Mutating an antibody Fv against a Conservatibacter flavescens protein

A lysine on a target helix, held between acidic side chains from both antibody chains, was the most distinctive residue of this site. The target was the polymerase beta nucleotidyltransferase domain-containing protein of Conservatibacter flavescens. Every structure and outcome here was predicted by a model, not measured in an experiment.

Target sequence: MMFGLTQRVIDKINTVFMAYPEVEKVIIYGSRAKGTFREGSDIDLAMIGEHLNENLRSRIYWQLDDLDTPYLFDLSLLSSITNEKLIADIKRDGQPFYIKNKENE

Starting Fv: VH: QVQLQQSGAELVRPGTSVKVSCKASGYTYTYFFIEWIKQRPGQGLEWIGVILMGGAGKNYNEKFRVKATLTADKSSSTAYMQLSSLTSDDSAVYFCARDNLAYWGQGTLVTVSA VL: DIVMTQAAPSVPVTPGESVSISCRSSKSLLDDDGVTNLFWFLQRPGQSPQVLIYRASNRQSGVPDRFSGSGSGTAFTLRISRVEAEDVGVYYCMQNTETPDTFGSGTRLEIK

A model of the two together, with the target as the first chain:
Amino acid sequence: MMFGLTQRVIDKINTVFMAYPEVEKVIIYGSRAKGTFREGSDIDLAMIGEHLNENLRSRIYWQLDDLDTPYLFDLSLLSSITNEKLIADIKRDGQPFYIKNKENE
Amino acid sequence: QVQLQQSGAELVRPGTSVKVSCKASGYTYTYFFIEWIKQRPGQGLEWIGVILMGGAGKNYNEKFRVKATLTADKSSSTAYMQLSSLTSDDSAVYFCARDNLAYWGQGTLVTVSA
Amino acid sequence: DIVMTQAAPSVPVTPGESVSISCRSSKSLLDDDGVTNLFWFLQRPGQSPQVLIYRASNRQSGVPDRFSGSGSGTAFTLRISRVEAEDVGVYYCMQNTETPDTFGSGTRLEIK
Repeated sequence: MMFGLTQRVIDKINTVFMAYPEVEKVIIYGSRAKGTFREGSDIDLAMIGEHLNENLRSRIYWQLDDLDTPYLFDLSLLSSITNEKLIADIKRDGQPFYIKNKENE
Repeated sequence: QVQLQQSGAELVRPGTSVKVSCKASGYTYTYFFIEWIKQRPGQGLEWIGVILMGGAGKNYNEKFRVKATLTADKSSSTAYMQLSSLTSDDSAVYFCARDNLAYWGQGTLVTVSA
Repeated sequence: DIVMTQAAPSVPVTPGESVSISCRSSKSLLDDDGVTNLFWFLQRPGQSPQVLIYRASNRQSGVPDRFSGSGSGTAFTLRISRVEAEDVGVYYCMQNTETPDTFGSGTRLEIK
């Protein structure tokens, strides 16, 4: 289990990201990245990609929300974040969750 | 290995500006945070701010928000810090760092002299 | 800003013996998720600082186990056992619980 999630849940989430070549990398942050999560904690994700936009973020979010998992997602575009507290939290605590084509590199 | 290479020492006059560079190498992804730290003799270490390479995110120590301007060029993997309206208090070694200060550049000495 | 205080500007030590370096913060370094965001750095003469300890007690990779961190809340200690000549330098504590990140004033380790 990573971040308090089973590999099955992680695979479901990553299958969504894999359908979008614009998603180059995803960072997990918040309590799950820190190891302080509770069973029902949200999954906080920031996406990285040159060609991502708000329309893609929204589309990906709803596919994550539609997954057969008990979790709520918070999904953002890292490049667009300007909130100072959030930037500090991601810098301090963020960890890789998904990397495009990791196995093929 | 991750390496941060900073530009060379600067000798400058009061009232002018200086721009220090920090080039990152030895990595395979395009988005990372670069932090900047000031060290004056006898004054210890002061955090200046952070910039996200490849993104909009910046955060400044309020003490330096007017003094320092952080920029970055993703294509060259180079971060920059510009110091404006230089005074003798700006004479220091300036470091860049990444990965929550796990990797540091070699430092750039800035000397402000009349 | 969180003020980090290292009350001792220097501490003497005999090689082979142990020393402790103290750091206090002006407010708790526990974040909203209960993580203590306290770091220890060593800056050897003429070098850039290097991280020794993160999150109060975790050794950075490659740091010998004779370095250990402890403490919580507002009071923190770096312990160095079996001090060696290469341990000479200035030790800084630092927090990144709140922006801006802030450092202690440093404690110089002196071989006597």

H: and L: mark the binder's heavy and light chains, numbered sequentially rather than by an antibody scheme; unprefixed residues are the target's. The central lysine was Lys91, paired with H:Glu35 and L:Asp101. Each variant was compared with the template, the best design up to that point.

The first variant changed H:tyrosine 31 to phenylalanine and L:asparagine 37 to tyrosine. The old residues lay against Ile48 and grazed Arg92, respectively. Together, the mutations were predicted to improve binding, and both entered the template. H:Phe31 added Gly49 and Ser79, while L:Tyr37 rested against Arg92 and hydrogen-bonded to Asp93. A tyrosine can support an arginine with its ring while offering its hydroxyl to an acid, which may have helped.

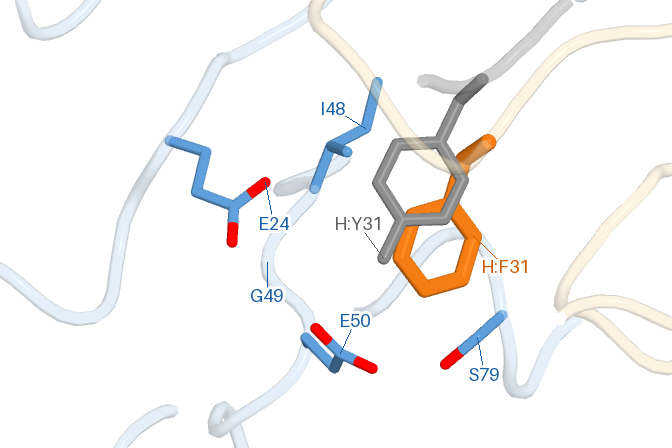
H:tyrosine 31 to phenylalanine near Ile48, Gly49 and Ser79, with the old side chain gray, the new one orange and the target blue. Only one of the repeated predictions is pictured each time, with dashes for its possible hydrogen bonds; a bond that most other predictions lack is treated as absent in the text.

Next came H:phenylalanine 32 to tyrosine and H:glycine 54 to isoleucine. The phenylalanine had no lasting contact, and the glycine only brushed Ser79. With both applied, predicted binding was enhanced, and the pair was kept. H:Tyr32 hydrogen-bonded to Lys25 and met Ile48, while H:Ile54 covered Ile48, Leu78 and Ser79. Burying more of this hydrophobic patch probably contributed.

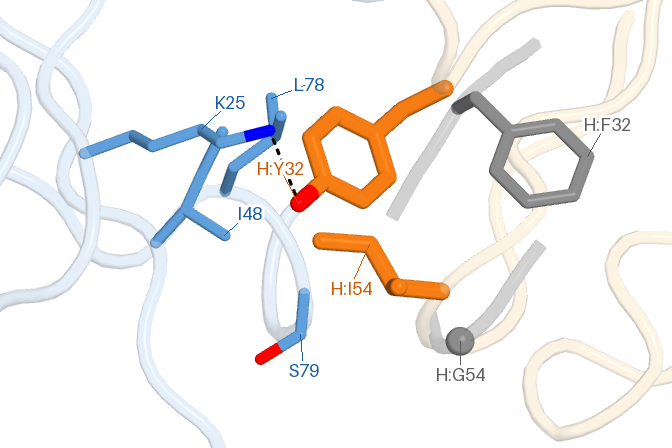
H:glycine 54 to isoleucine and H:phenylalanine 32 to tyrosine, with Lys25, Ile48, Leu78 and Ser79.

The third variant took H:leucine 52 to tyrosine and L:threonine 97 to tyrosine. The leucine touched Leu78, and the threonine's backbone bonded to Arg92. It showed greatly reduced binding in the model. L:Tyr97 kept that bond, but H:Tyr52 traded Leu78 for Ile87, and H:Phe33 lost Ile87 and Ile90. The larger ring may have crowded out its neighbor.

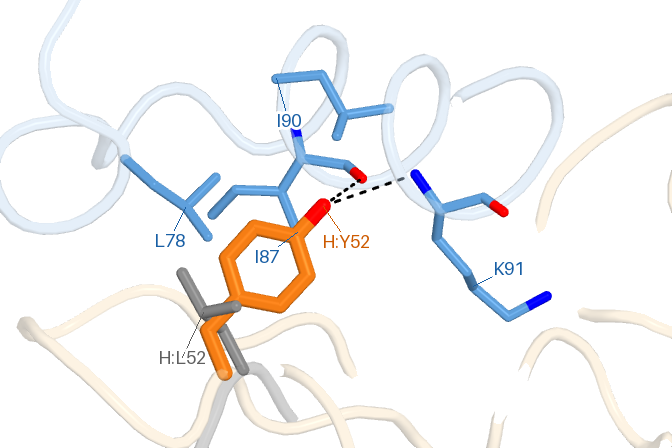
H:leucine 52 to tyrosine, with Leu78, Ile87, Ile90 and Lys91.

H:tyrosine 32 to glutamate, at the Lys25 and Ile48 contact, was combined with H:valine 50 to lysine, at the fringe of Lys91. Computationally, this binder compared very unfavorably with the template. No reliable pose emerged, so contacts could not explain the result, though a lysine beside Lys91 would be expected to repel it.

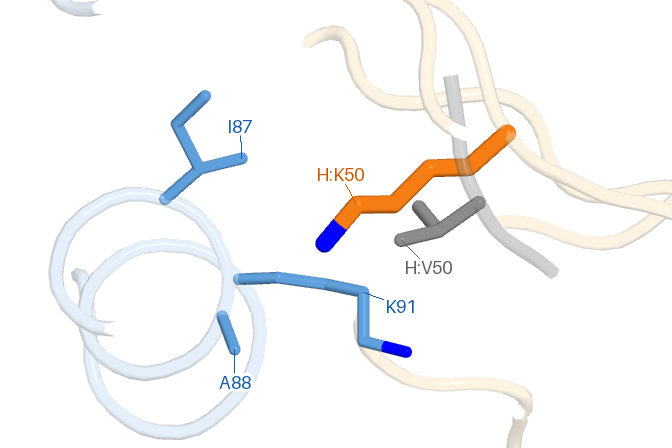
H:valine 50 to lysine, with Ile87, Ala88 and Lys91.

Another variant changed the same H:tyrosine 32 to arginine, along with H:glycine 55 to valine, where the glycine skimmed Ser79. Bearing these substitutions, the binder was predicted to bind much less strongly. H:Arg32 found no stable partner. H:Val55 reached Ser79, but H:Ile54 lost both that residue and Leu78, suggesting that the loop had been displaced.

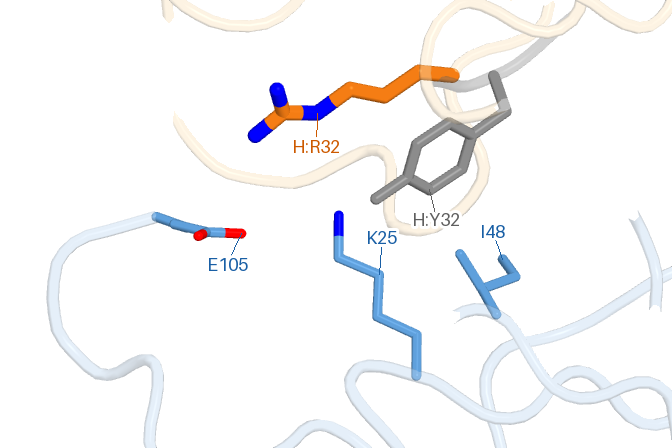
H:tyrosine 32 to arginine, with Lys25, Ile48 and Glu105.

H:valine 50 to aspartate was then paired with L:tyrosine 37 to tryptophan. The valine hardly met Lys91, whereas the tyrosine hydrogen-bonded to Arg92 and Asp93. These mutations impaired predicted binding. H:Asp50 formed a salt bridge with Lys91, and L:Trp37 touched Lys34, Arg92 and Asp93, but the tyrosine's hydrogen bonds vanished, as did the L:Arg55 salt bridge to Asp93. Those losses may have outweighed the new charge pair.

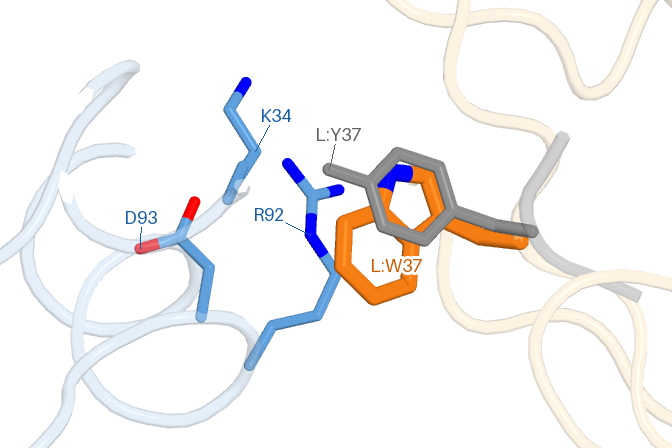
L:tyrosine 37 to tryptophan, with Lys34, Arg92 and Asp93.

The seventh variant carried H:leucine 52 to valine and H:alanine 56 to proline. The leucine sat against Leu78, and the alanine lightly touched Ser79 and Thr82. Modelled binding was enhanced, and this became the template. H:Val52 contacted both Leu78 and Ile87, H:Pro56 met Thr82, and H:Tyr60 gained a backbone hydrogen bond to Glu84. A smaller side chain and a stiffer loop plausibly allowed a closer fit.

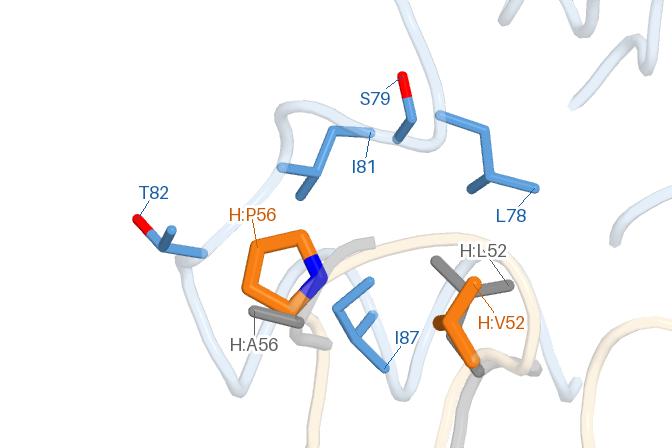
H:leucine 52 to valine and H:alanine 56 to proline, with Leu78, Thr82 and Ile87.

H:asparagine 100 to aspartate came with L:tyrosine 37 to asparagine. The heavy-chain asparagine hydrogen-bonded to Lys91 and the Arg92 backbone, and the tyrosine to Arg92 and Asp93. The variant showed sharply reduced predicted binding. H:Asp100 made a salt bridge with Lys91 but let go of Arg92, which L:Asn37 scarcely reached. Unlike asparagine, a charged aspartate cannot donate a hydrogen bond to a backbone carbonyl, and Arg92 apparently lost support from both chains.

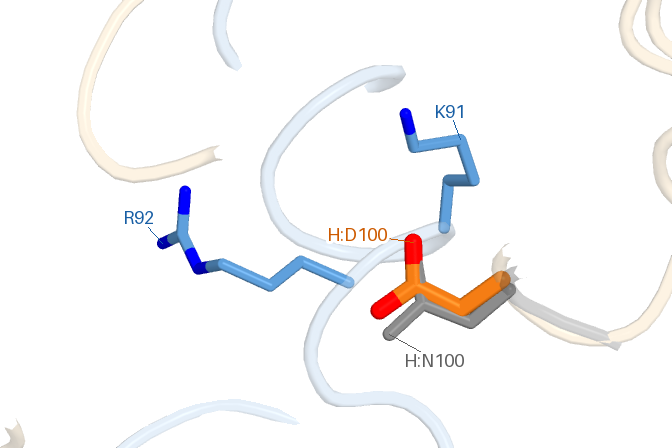
H:asparagine 100 to aspartate, with Lys91 and Arg92.

The ninth variant changed H:glycine 55 to alanine and H:glycine 57 to alanine. The first glycine grazed Ser79, the second Ile81 and Ile87. Computationally, it bound less favorably than the template. H:Ala55 settled against Ser79 and H:Ala57 made only glancing contacts, while H:Val52 lost Ile87, H:Ile54 lost Leu78 and H:Pro56 lost Thr82. The loop may need glycine's backbone freedom at one or both positions.

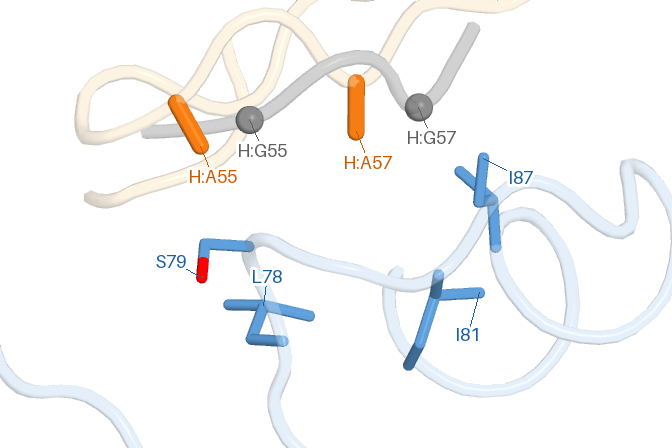
H:glycine 57 to alanine and H:glycine 55 to alanine, with Leu78, Ser79, Ile81 and Ile87.

H:glutamate 35 to tryptophan and H:asparagine 100 to arginine replaced a salt-bridge partner of Lys91 and a hydrogen-bond partner of Lys91 and Arg92. With them, the binder was expected to bind less strongly. H:Trp35 still touched Lys91, while H:Arg100 lay along Arg92 and bonded to the Gly94 backbone. Removing an acid and adding a base probably suited this positive stretch poorly.

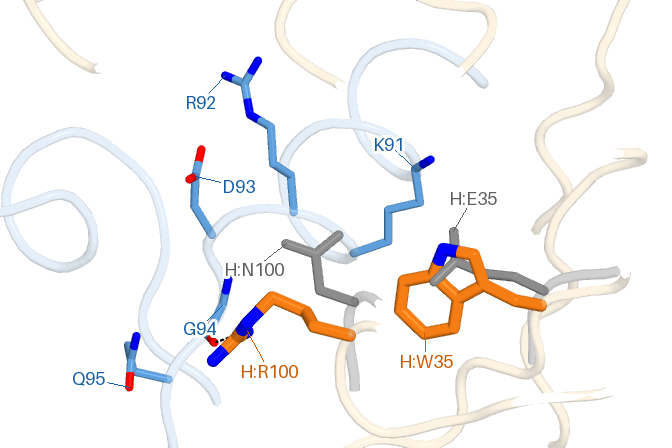
H:asparagine 100 to arginine and H:glutamate 35 to tryptophan, with Lys91, Arg92 and Gly94.

Next were H:tyrosine 29 to histidine, where the ring touched Pro96 and Ile99, and L:tyrosine 37 to leucine, at the Arg92 and Asp93 contact. They severely impaired binding in the prediction. H:His29 made a backbone bond to Lys25, and L:Leu37 kept contact with Arg92 but could form no side-chain hydrogen bonds. The bonds from H:Asn59 and H:Tyr60 to Glu84 also disappeared, suggesting a wider shift.

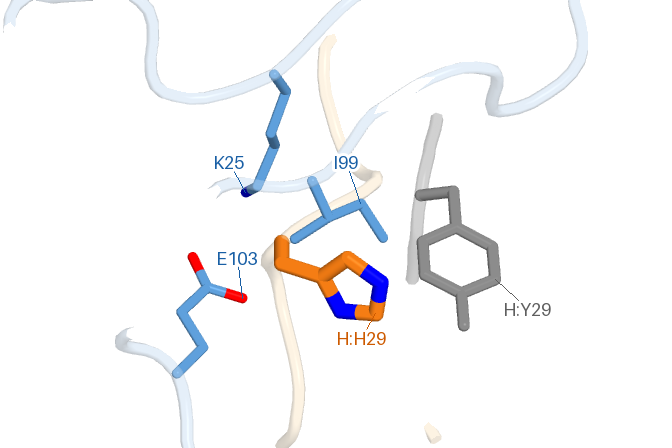
H:tyrosine 29 to histidine, with Lys25, Ile99 and Glu103, the old binder overlaid on the new pose.

The twelfth variant took H:proline 56 to histidine and H:asparagine 100 to valine, residues that had contacted Thr82 and the Lys91 and Arg92 pair, respectively. Predicted binding was reduced. H:His56 merely brushed Ser79, and H:Val100 touched Lys91 and Arg92 without hydrogen bonding. Nonpolar contact seemed a poor substitute for the amide, though losing the proline may also have mattered.

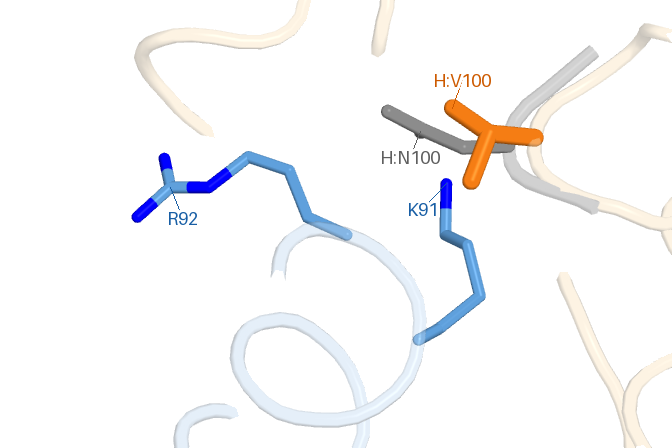
H:asparagine 100 to valine, with Lys91 and Arg92.

H:valine 52 to leucine and L:tyrosine 37 to asparagine restored starting residues where the template engaged Leu78, Ile87, Arg92 and Asp93. This variant showed much weaker modelled binding. H:Leu52 kept only Leu78, L:Asn37 hardly reached Arg92, and the hydrogen bonds to Glu84 were lost. That supported the value of at least one earlier mutation without separating them.

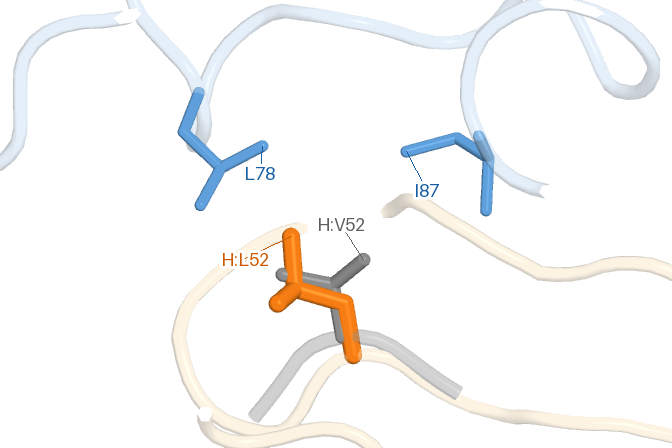
H:valine 52 to leucine, with Leu78 and Ile87.

H:asparagine 100 to glycine and L:tyrosine 37 to glutamate altered two hydrogen-bond partners of Arg92. Computationally, the binder fared far worse than the template. H:Gly100 had no persistent contact, and L:Glu37 sat near the like-charged Asp93. An acid might seem a natural match for Arg92, but the adjacent aspartate probably opposed it.

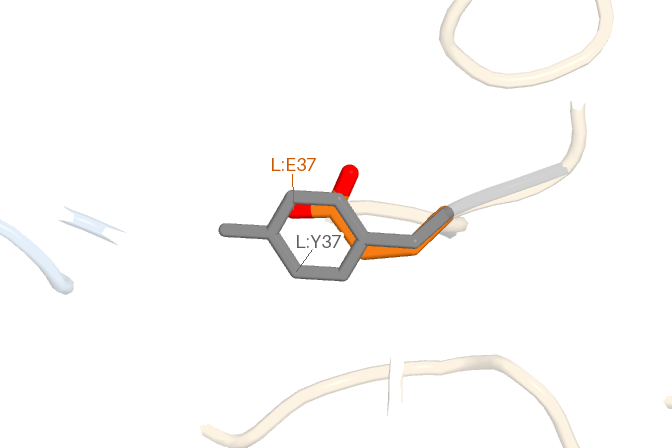
L:tyrosine 37 to glutamate, the old binder overlaid on the new pose, with no target residue near enough to draw.

H:glycine 55 to tyrosine accompanied L:arginine 55 to tyrosine. The glycine skimmed Ser79, and the arginine lay against Lys34 and bonded to its backbone. Bearing both, the binder was predicted to bind far less strongly. The model found no trustworthy pose, leaving the cause open, although the smaller replacements for this glycine had also appeared in losing variants.

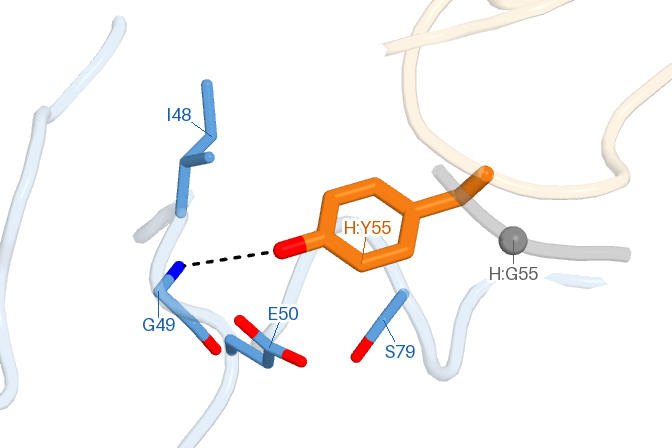
H:glycine 55 to tyrosine, with Ile48, Gly49, Glu50 and Ser79.

H:tyrosine 29 to phenylalanine was combined with L:threonine 97 to leucine. The tyrosine touched Pro96 and Ile99, and the threonine's backbone bonded to Arg92. The mutations improved predicted binding and were kept. H:Phe29 had no steady contact, and L:Leu97 retained the backbone bond, so their own contacts did not explain the gain. It may have been indirect: H:Phe31 gained Glu24 and Lys25, and H:Ile54 gained Gly49, although H:Tyr32 lost Ile48 and H:Pro56 lost Thr82.

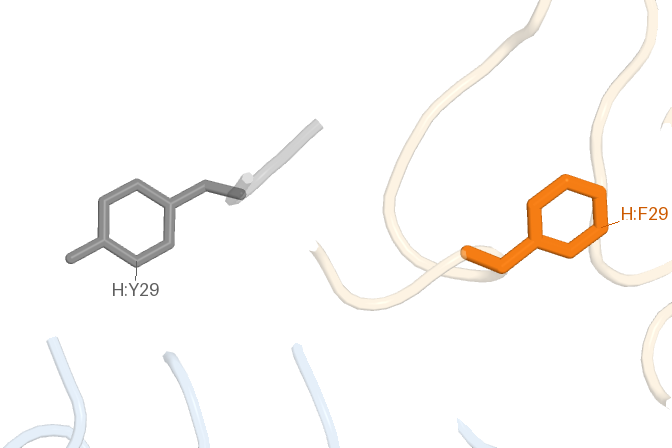
H:tyrosine 29 to phenylalanine, the old binder overlaid on the new pose, with no target residue near enough to draw.

That variant was the best overall, with a confidently modelled interface and predicted binding far better than the start. It carried H:Phe29, H:Phe31, H:Tyr32, H:Val52, H:Ile54, H:Pro56, L:Tyr37 and L:Leu97.

Final Fv: VH: QVQLQQSGAELVRPGTSVKVSCKASGYTFTFYFIEWIKQRPGQGLEWIGVIVMIGPGKNYNEKFRVKATLTADKSSSTAYMQLSSLTSDDSAVYFCARDNLAYWGQGTLVTVSA VL: DIVMTQAAPSVPVTPGESVSISCRSSKSLLDDDGVTYLFWFLQRPGQSPQVLIYRASNRQSGVPDRFSGSGSGTAFTLRISRVEAEDVGVYYCMQNLETPDTFGSGTRLEIK

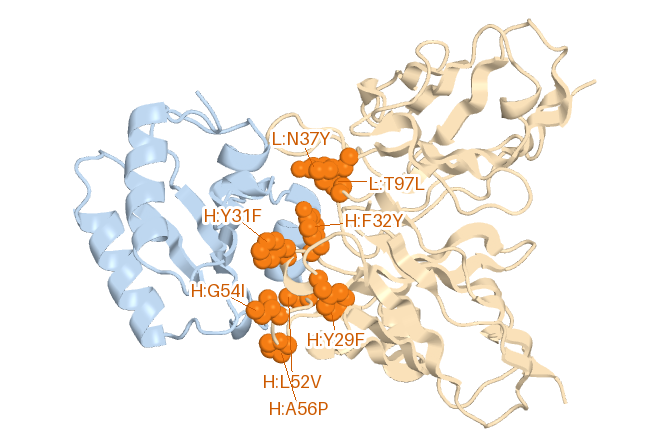
The final complex, with the target pale blue, the binder pale orange and the mutated side chains as orange spheres.

Since mutations always came in pairs, the lessons for single positions remained inferences. The predictions favored acids around Lys91 (H:Glu35, L:Asp101) and Lys34 (L:Asp31, L:Asp33), and a base opposite Glu84 (H:Arg65). At the Lys91 to Asp93 stretch, they favored neutral hydrogen-bonding groups: the amide of H:Asn100 and the hydroxyl-bearing ring of L:Tyr37. Over Ile48, Leu78, Ile87 and Ile90, they favored hydrophobic side chains, namely H:Phe31, H:Phe33, a compact H:Val52 and H:Ile54, with H:Gly55 and H:Gly57 left alone. They disfavored variants with a charge at H:32, a large ring at H:52, a base beside Lys91 or an acid beside Asp93, as well as those that gave up hydrogen bonds to Arg92 and Asp93 for bulk or a new salt bridge.